# Binding the mixed surface of ribosomal protein uS11

This site on uS11, a protein of the bacterial small ribosomal subunit, posed a problem of mixed chemistry. Alanine-rich helices lay beside exposed backbone and neighbouring acidic and basic side chains, so a charge that suited one residue could repel the next.

Target: MPPKAKKTSGSKKVKRNVPEANVYVIASYNNTLMTLTEPNGNVIAQASAGSCGFKGSRKSTPYAATVTAEKLMAKGAAYDVKKVKIFIKGVGTGREQAVRGLQAAGLELDAIFDITPAPHNGCRKKKRRRV

Starting antibody Fv: VH: DVQLQESGPSLVKPSQTLSLTCSVTGDSNGYSSRSWIRKFPGNRLEYMGYVDYRGYAYYNPSLKSRISITRDTSKNQYYLDLNSVTTEDTATYYCANSSLDYWGQGTLVTVSA VL: DIVLTQSPATLSVTPGNSVSLSCRASQSISSFLHWYQQKSHESPRLLIKYAKYLESGIPSRFSGSGSGTDFTLSINSVETEDFGMYFCQQRFQSPYTFGGGTKLEIK

The two are predicted to dock like this:
Amino acid sequence: MPPKAKKTSGSKKVKRNVPEANVYVIASYNNTLMTLTEPNGNVIAQASAGSCGFKGSRKSTPYAATVTAEKLMAKGAAYDVKKVKIFIKGVGTGREQAVRGLQAAGLELDAIFDITPAPHNGCRKKKRRRV
Amino acid sequence: DVQLQESGPSLVKPSQTLSLTCSVTGDSNGYSSRSWIRKFPGNRLEYMGYVDYRGYAYYNPSLKSRISITRDTSKNQYYLDLNSVTTEDTATYYCANSSLDYWGQGTLVTVSA
Amino acid sequence: DIVLTQSPATLSVTPGNSVSLSCRASQSISSFLHWYQQKSHESPRLLIKYAKYLESGIPSRFSGSGSGTDFTLSINSVETEDFGMYFCQQRFQSPYTFGGGTKLEIK
């Protein structure tokens, strides 16, 4: 087993300040997935309601979204993210609850975009089959 | 450059409503939410609540139904109303963004007969 | 409500020395603890978020550690501008609560 805390000067990760980042939210019927990225798309961190220990219908509550957002931001805290643009994909009340949760977590929002394919009109294959 | 400034009366009589305004300049983003916090004599801080970008508010249960936090997006202003005040509501009142990394300068409100 | 107990209530230190301030939660709050500084006649200023992440613009002599119920704010080589009040806050569970504060004063 590798030593857990060799506490070396080399343990410091390469860090970049990403004061303005993107958060991609996939809100499904029974889960919320959040991905924090740099503006260019590089992933910084991910979290989901399931990975935060929520089960069943509680995965799409505002409380679950808050805890998920807090976890996401804790994972990304080394990058000093200050505000985010949110890109939401999903249907139903999960979208609203995800945004409420992000706000409750104290996340500063710059903009909110709906990227759900249905309003796109040209690509109809992806329906609302998320379960 | 976001600036938050609290305004309102510095003296309120018991049983009346304490009403404060938080004016925000340097940021007209419609997605902001704002919190109210107060600091009592003796340095105890209490988180009072917030209002989100859609106008939905969360309140500390200790304030029961006495508190109302609202917003006017067109004026970029946020409001705190605290009903039926007593001398125990004497405090410095702050508004802040929801992450609490930007605070206003605070305004002292004294509740006294 | 989650109670945060800060100790000591007052800590006297000679500039140049190092100190540690304690915040203890009445139940586990994971790492959802933040530290604030408030100097006389100023508003609180965020120092540390999520127990250990330094807010930008805060000197590197500040650091935070802990998880669960026991948290520590450390200041290496205290400078004269560091004197004032220090508060911890939890955002694990509503209502969000603050500790009672530690006053850092010159010895």
């Amino acid at each position: 087993m590798p030593p857990k805390a060799k506490k070396t000067s080399g343990s410091k990760k390469v860090k970049r300040n990403v004061p303005e980042a993107n958060v991609y939210v996939i809100a499904s019927y029974n889960n919320t997935l959040m991905t924090l990225t740099e503006p260019n798309g590089n992933v910084i961190a991910q979290a989901s309601a399931g990975s935060c220990g929520f089960k069943g219908s509680r995965k799409s509550t505002p409380y679950a979204a808050t805890v998920t957002a807090e976890k996401l931001m804790a994972k990304g805290a080394a990058y000093d993210v200050k505000k985010v643009k949110i890109f939401i994909k999903g249907v139903g009340t999960g979208r609203e609850q995800a945004v409420r949760g992000l706000q409750a977590a104290g996340l500063e929002l710059d903009a909110i975009f709906d990227i759900t394919p249905a309003p796109h009109n040209g690509c109809r294959k992806k329906k609302r089959r998320r379960v | 450059d976001v600036q938050l400034q609290e305004s309102g009366p510095s003296l309120v009589k018991p049983s009346q409503t304490l009403s404060l305004t938080c004016s925000v300049t340097g940021d007209s983003n419609g997605y902001s939410s704002r919190s109210w916090i107060r600091k009592f004599p003796g340095n105890r801080l209490e988180y009072m609540g917030y209002v989100d970008y859609r106008g939905y508010a969360y309140y500390n249960p200790s304030l029961k139904s006495r508190i109302s936090i609202t917003r006017d997006t067109s004026k970029n202003q946020y409001y705190l109303d605290l009903n039926s005040v007593t001398t125990e509501d004497t405090a410095t009142y702050y508004c802040a963004n929801s992450s609490l990394d930007y605070w206003g300068q605070g305004t002292l409100v004294t509740v006294s007969a | 409500d989650i109670v945060l107990t800060q100790s000591p209530a007052t800590l006297s230190v000679t500039p140049g020395n190092s100190v540690s301030l304690s915040c203890r939660a009445s139940q586990s709050i994971s790492s959802f603890l933040h530290w604030y500084q408030q100097k006389s006649h100023e508003s609180p200023r965020l120092l540390i978020k999520y127990a250990k992440y330094l807010e930008s613009g805060i000197p590197s002599r500040f650091s935070g550690s802990g998880s669960g119920t026991d948290f520590t704010l450390s200041i290496n080589s205290v400078e004269t501008e560091d004197f004032g009040m220090y508060f911890c806050q939890q955002r694990f569970q509503s209502p969000y609560t603050f500790g009672g504060g530690t006053k850092l004063e010159i010895k």

All structures and binding effects were computed, not measured. Numbering runs sequentially along each chain; binder residues carry VH or VL, and the rest are the target's. Each variant was built on the best design so far, called the reference.

## The VH loops around Gln103

The first variant combined VH Asn29Ile, VH Ser33Ala and VH Ser98Gly. The original residues, respectively, hydrogen-bonded to the Asp110 backbone, grazed Gln103 and rested on Gly106. The complex was predicted to be far less stable, and the reference stood. No reliable pose emerged, but a lost hydrogen bond or a more flexible loop may have contributed.

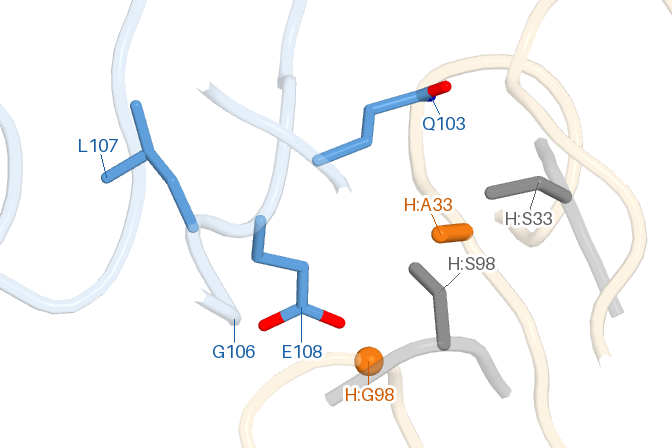
VH Ser98Gly and VH Ser33Ala near Gln103 and Gly106, with old side chains gray, new ones orange and target residues blue. Here and below, any dashes link polar atoms that lie close in one sampled model; the discussion ignores those that don't recur across predictions.

Next came VH Tyr31Ala, VH Arg54Lys and VL Arg91Ile. The tyrosine had covered Leu109, Ala111 and Ile112, while the arginines paired with Glu96 and Glu70, respectively. Predicted binding was far worse, and the changes were dropped. The binder could not be placed with confidence; losing the Glu70 salt bridge was one plausible cause.

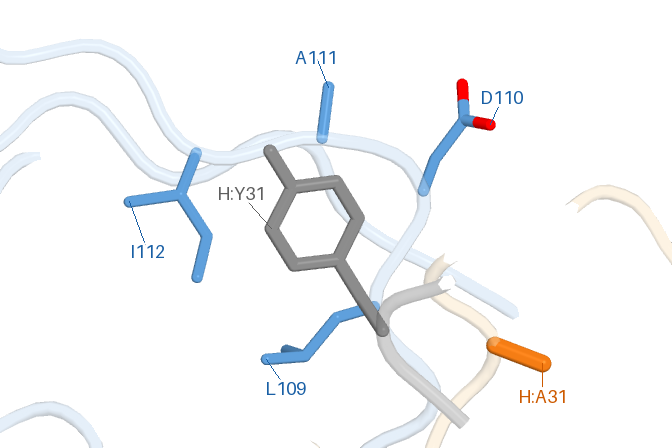
VH Tyr31Ala, overlaid on the reference pose, beside Leu109 through Ile112.

## Both chains against the helices

VH Ser33Ala and VL Tyr96Arg replaced residues that only brushed Gln103 and Ala104. Modelled binding came out stronger, and this became the reference. The alanine nestled against Gln103, and the arginine hydrogen-bonded to the Ala104 backbone. A long, positive donor suits an exposed carbonyl, though either change could have supplied the gain.

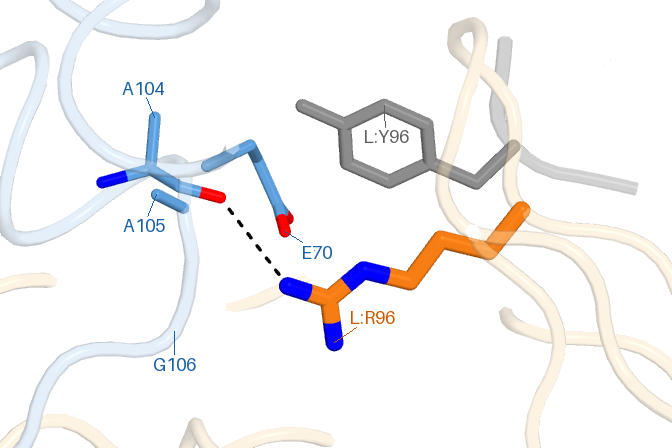
VL Tyr96Arg with Glu70, Ala104, Ala105 and Gly106.

VH Tyr53Phe, VL Lys52Val and VL Tyr53Gln followed. The VH ring had lain against Val99, Gln103 and Ile112, the lysine had bonded backbone to backbone with Lys12, and the VL ring had contacted Lys12, Ala77 and Ala78. Computed stability fell sharply, so the reference held. Without a trustworthy pose, contacts could not explain the fall.

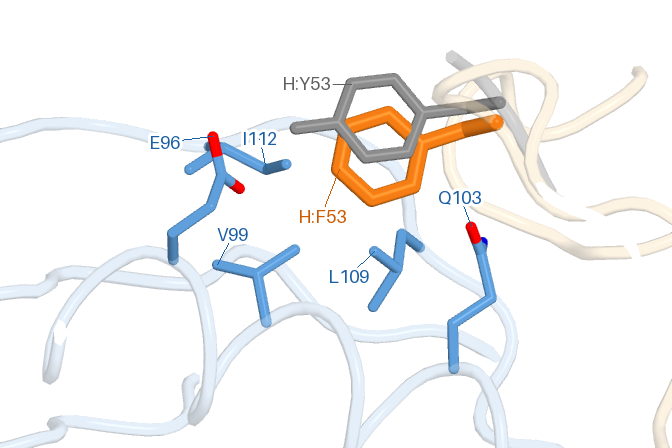
VH Tyr53Phe, overlaid on the reference pose, near Val99, Gln103 and Ile112.

## The loop around Glu108

Another variant carried VH Tyr58Pro, VH Ser98Asn and VH Ser99Ala. The tyrosine had hydrogen-bonded to Arg100, and both serines had engaged Gly106 and Glu108. Binding was predicted to improve, and all three changes were kept. VH Asn98 bonded to the Gln103 backbone and VH Ala99 sat against Gly106. The proline made no lasting contact, but VH Tyr56 now leaned on Arg100. Together, these adjustments apparently outweighed the bonds given up.

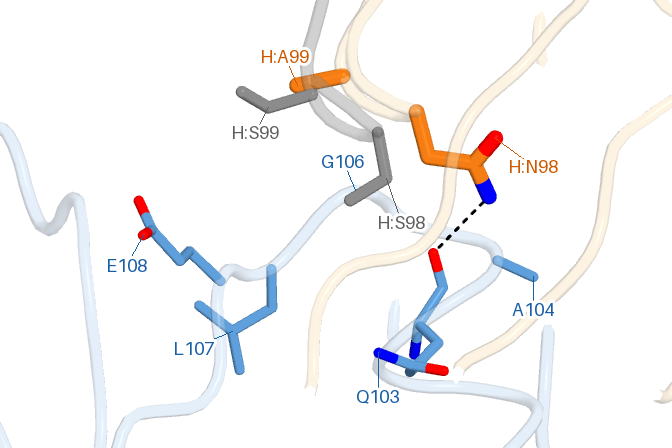
VH Ser98Asn and VH Ser99Ala near Gln103, Gly106 and Glu108.

VH Tyr31Arg, VH Ser32Asn and VH Arg54Asp came next. The tyrosine had spanned Leu109 through Ile112, the serine had skimmed Gln103 and Glu108, and the arginine by now scarcely reached Glu96. Modelled binding came out stronger, giving a new reference. VH Arg31 kept a backbone bond to Gln103 without the ring's packing. VH Asn32 hydrogen-bonded to Glu108 and the Leu109 backbone, and VH Arg34 gained a salt bridge to Glu108. VH Asp54 paired with Arg100 despite nearby Glu96. Better polar matching probably compensated for the lost packing.

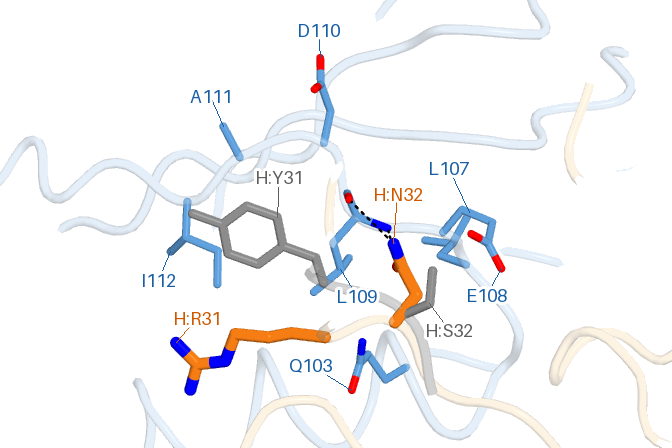
VH Tyr31Arg and VH Ser32Asn beside Gln103 and Leu107 through Ile112.

## The Glu70 helix and charged flanks

VH Pro58Glu and VL Phe92Ile altered positions with no persistent target contact. The complex was predicted to be about as stable as before, and neither change was kept. The glutamate found no partner and the isoleucine only grazed Tyr63 and Val67, suggesting that both positions were peripheral.

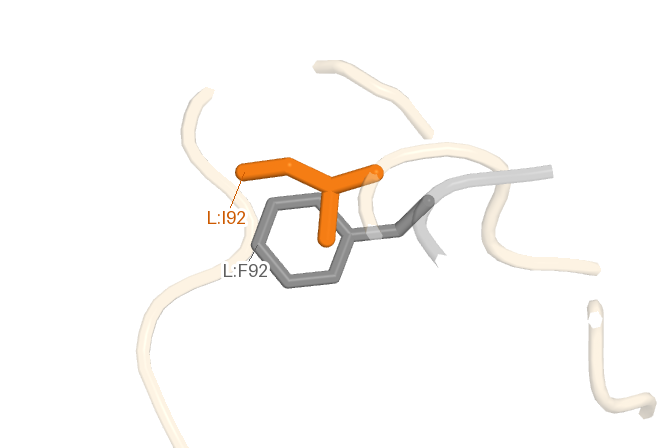
VL Phe92Ile, with no target residue close enough to be drawn.

VH Asp52Ala and VH Asp101Ile, replacing the salt-bridge partners of Arg100 and Lys82, were joined by VL Phe32Leu, at a ring lying on Glu70 and Ala74. Predicted binding was roughly equivalent, leaving the reference in place. The isoleucine packed against Lys82, while the other new residues made only glancing contacts. Those salt bridges may have added little, as is common when water competes for charges.

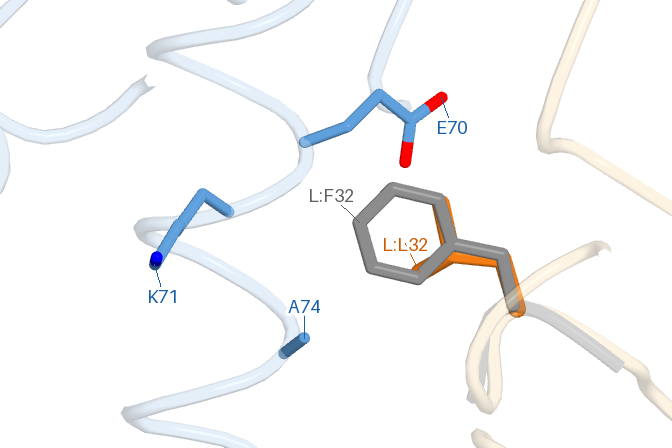
VL Phe32Leu beside Glu70, Lys71 and Ala74.

VH Tyr56Phe was then combined with VL Lys49Ser and VL Tyr50Asn. The VH tyrosine had touched Arg100, and the lysine had paired with Asp80. VL Tyr50 had hydrogen-bonded to Glu70 while covering Met73, Ala74 and Ala77. Computed binding came out far weaker, and the variant was discarded. No dependable pose was found, but asparagine was probably too small and polar for that patch.

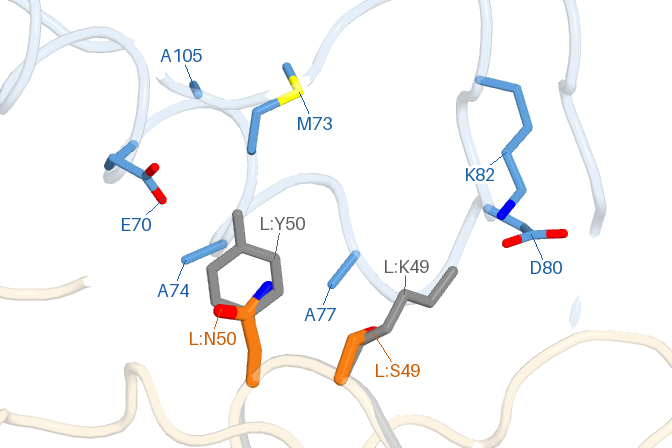
VL Tyr50Asn and VL Lys49Ser, overlaid on the reference pose, near Glu70, Met73 and Asp80.

VL Lys49Ala and VL Tyr50Phe removed the charge facing Asp80 and the hydroxyl facing Glu70. The complex was predicted to be far less stable, so the reference remained. Phenylalanine still covered Met73, Ala74 and Ala77, but alanine had no stable contact and the pose moved. The salt bridge, the hydroxyl or both apparently mattered.

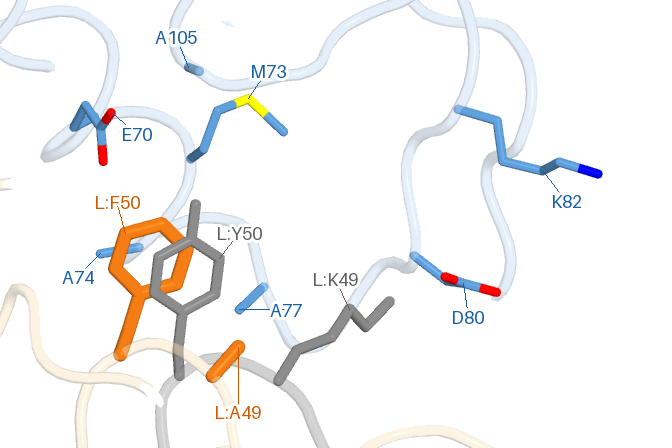
VL Tyr50Phe and VL Lys49Ala near Glu70, Met73, Ala77 and Asp80.

VH Leu100Phe, VL Ser31Asn and VL Phe92Ile all replaced residues lacking a regular target partner. Modelled binding was judged about equal, and none was adopted. VL Asn31 brushed Ala74 and VL Ile92 packed against Glu70, but hydrogen bonds lost elsewhere, to Glu108 and Ala104, may have offset this.

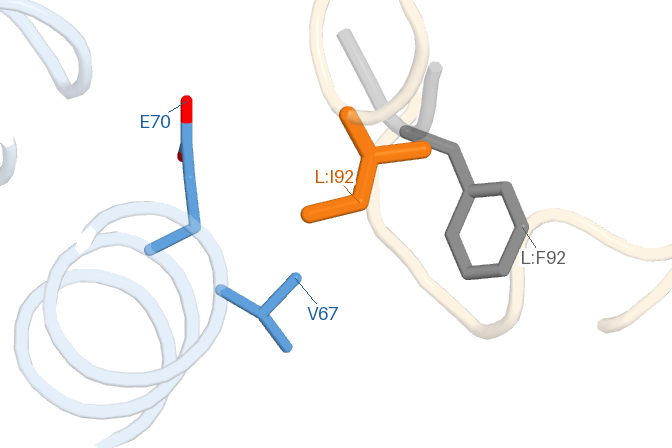
VL Phe92Ile with Val67 and Glu70.

## Across the whole site

VH Arg31Pro, VH Asp54Ser and VL Tyr50Ile changed partners of Gln103, Arg100 and the Glu70 helix, respectively. Predicted binding came out far weaker, and the reference stayed. In a shifted pose, proline packed along Leu109 through Ile112, serine lost Arg100, and isoleucine kept Met73 and Ala74 but neither Glu70 nor Ala77. This again implicated VL Tyr50 without isolating it.

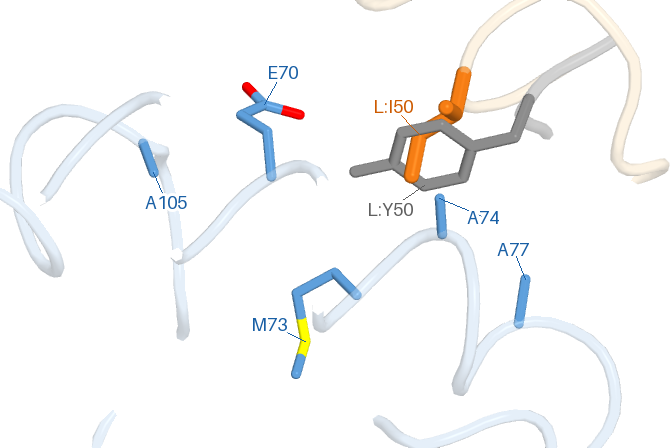
VL Tyr50Ile beside Glu70, Met73, Ala74 and Ala77.

VH Tyr53Phe returned with VH Asp101Glu and VL Tyr53Arg. The VH ring had contacted Val99, Gln103 and Ile112, the aspartate Lys82, and the VL ring Ala77 and Ala78. Computed stability declined, and the changes were set aside. Phenylalanine traded Ile112 for Arg100, glutamate lost the salt bridge, and arginine still reached both alanines. Since an earlier variant had tolerated losing that bridge, the tyrosine replacements seemed the likelier cause.

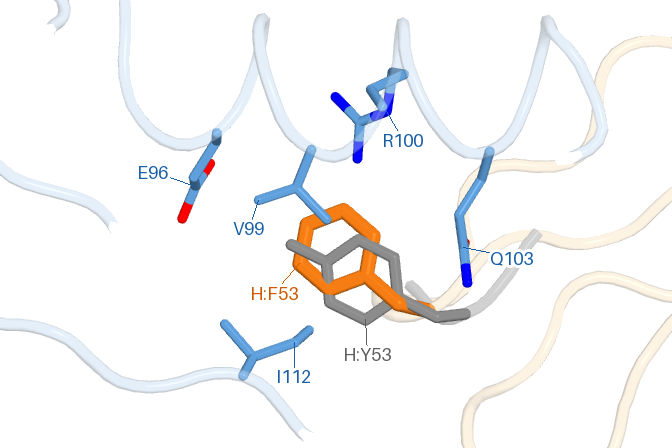
VH Tyr53Phe among Val99, Arg100, Gln103 and Ile112.

VH Asn29Ile was tried with the reversions VH Asn32Ser and VH Ala99Ser. Both asparagines had bonded to the Leu109 backbone, VH Asn32 also to Glu108, and the alanine had rested on Gly106. Predicted binding was worse, and the variant was not kept. The serines preserved packing, but those hydrogen bonds vanished along with the salt bridge from VH Arg34 to Glu108, probably loosening the hold on this loop.

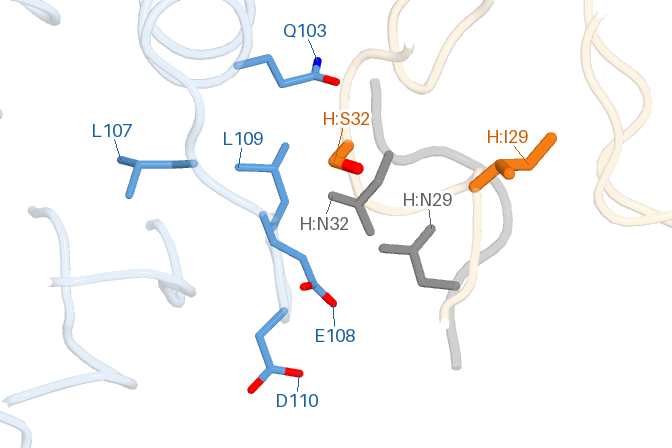
VH Asn32Ser and VH Asn29Ile near Glu108, Leu109 and Asp110.

## What the site favored

The best design, predicted to bind far better than the start, carried VL Tyr96Arg and, in VH, Tyr31Arg, Ser32Asn, Ser33Ala, Arg54Asp, Tyr58Pro, Ser98Asn and Ser99Ala.

Final design: VH: DVQLQESGPSLVKPSQTLSLTCSVTGDSNGRNARSWIRKFPGNRLEYMGYVDYDGYAPYNPSLKSRISITRDTSKNQYYLDLNSVTTEDTATYYCANNALDYWGQGTLVTVSA VL: DIVLTQSPATLSVTPGNSVSLSCRASQSISSFLHWYQQKSHESPRLLIKYAKYLESGIPSRFSGSGSGTDFTLSINSVETEDFGMYFCQQRFQSPRTFGGGTKLEIK

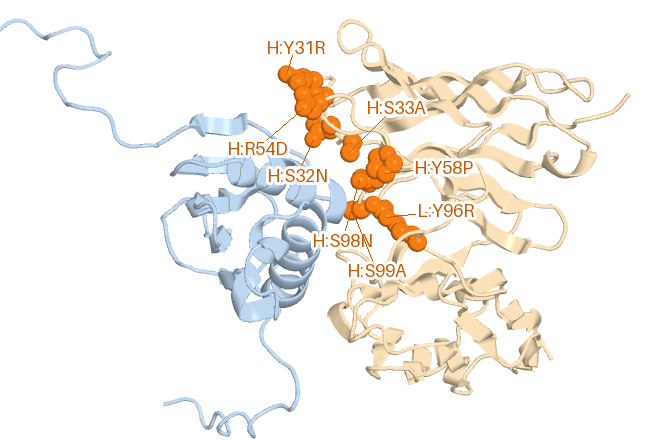
The final complex, with the target pale blue, the binder pale orange and side chains differing from the start as orange spheres.

Although changes always came in groups, the predictions favored tyrosines against the helices at VL 50, VL 53 and VH 53, and small side chains at VH 33 and VH 99. They favored asparagines at VH 29, 32 and 98, and arginines at VL 91 and 96, for bonding to exposed target backbone. The preferred charges placed VL Lys49 by Asp80, VL Arg91 by Glu70, VH Arg34 by Glu108 and VH Asp54 by Arg100.

The predictions argued against replacing those tyrosines, even with phenylalanine, against removing VL Lys49 together with the VL Tyr50 hydroxyl, and against stripping hydrogen-bond partners from the Glu108 loop.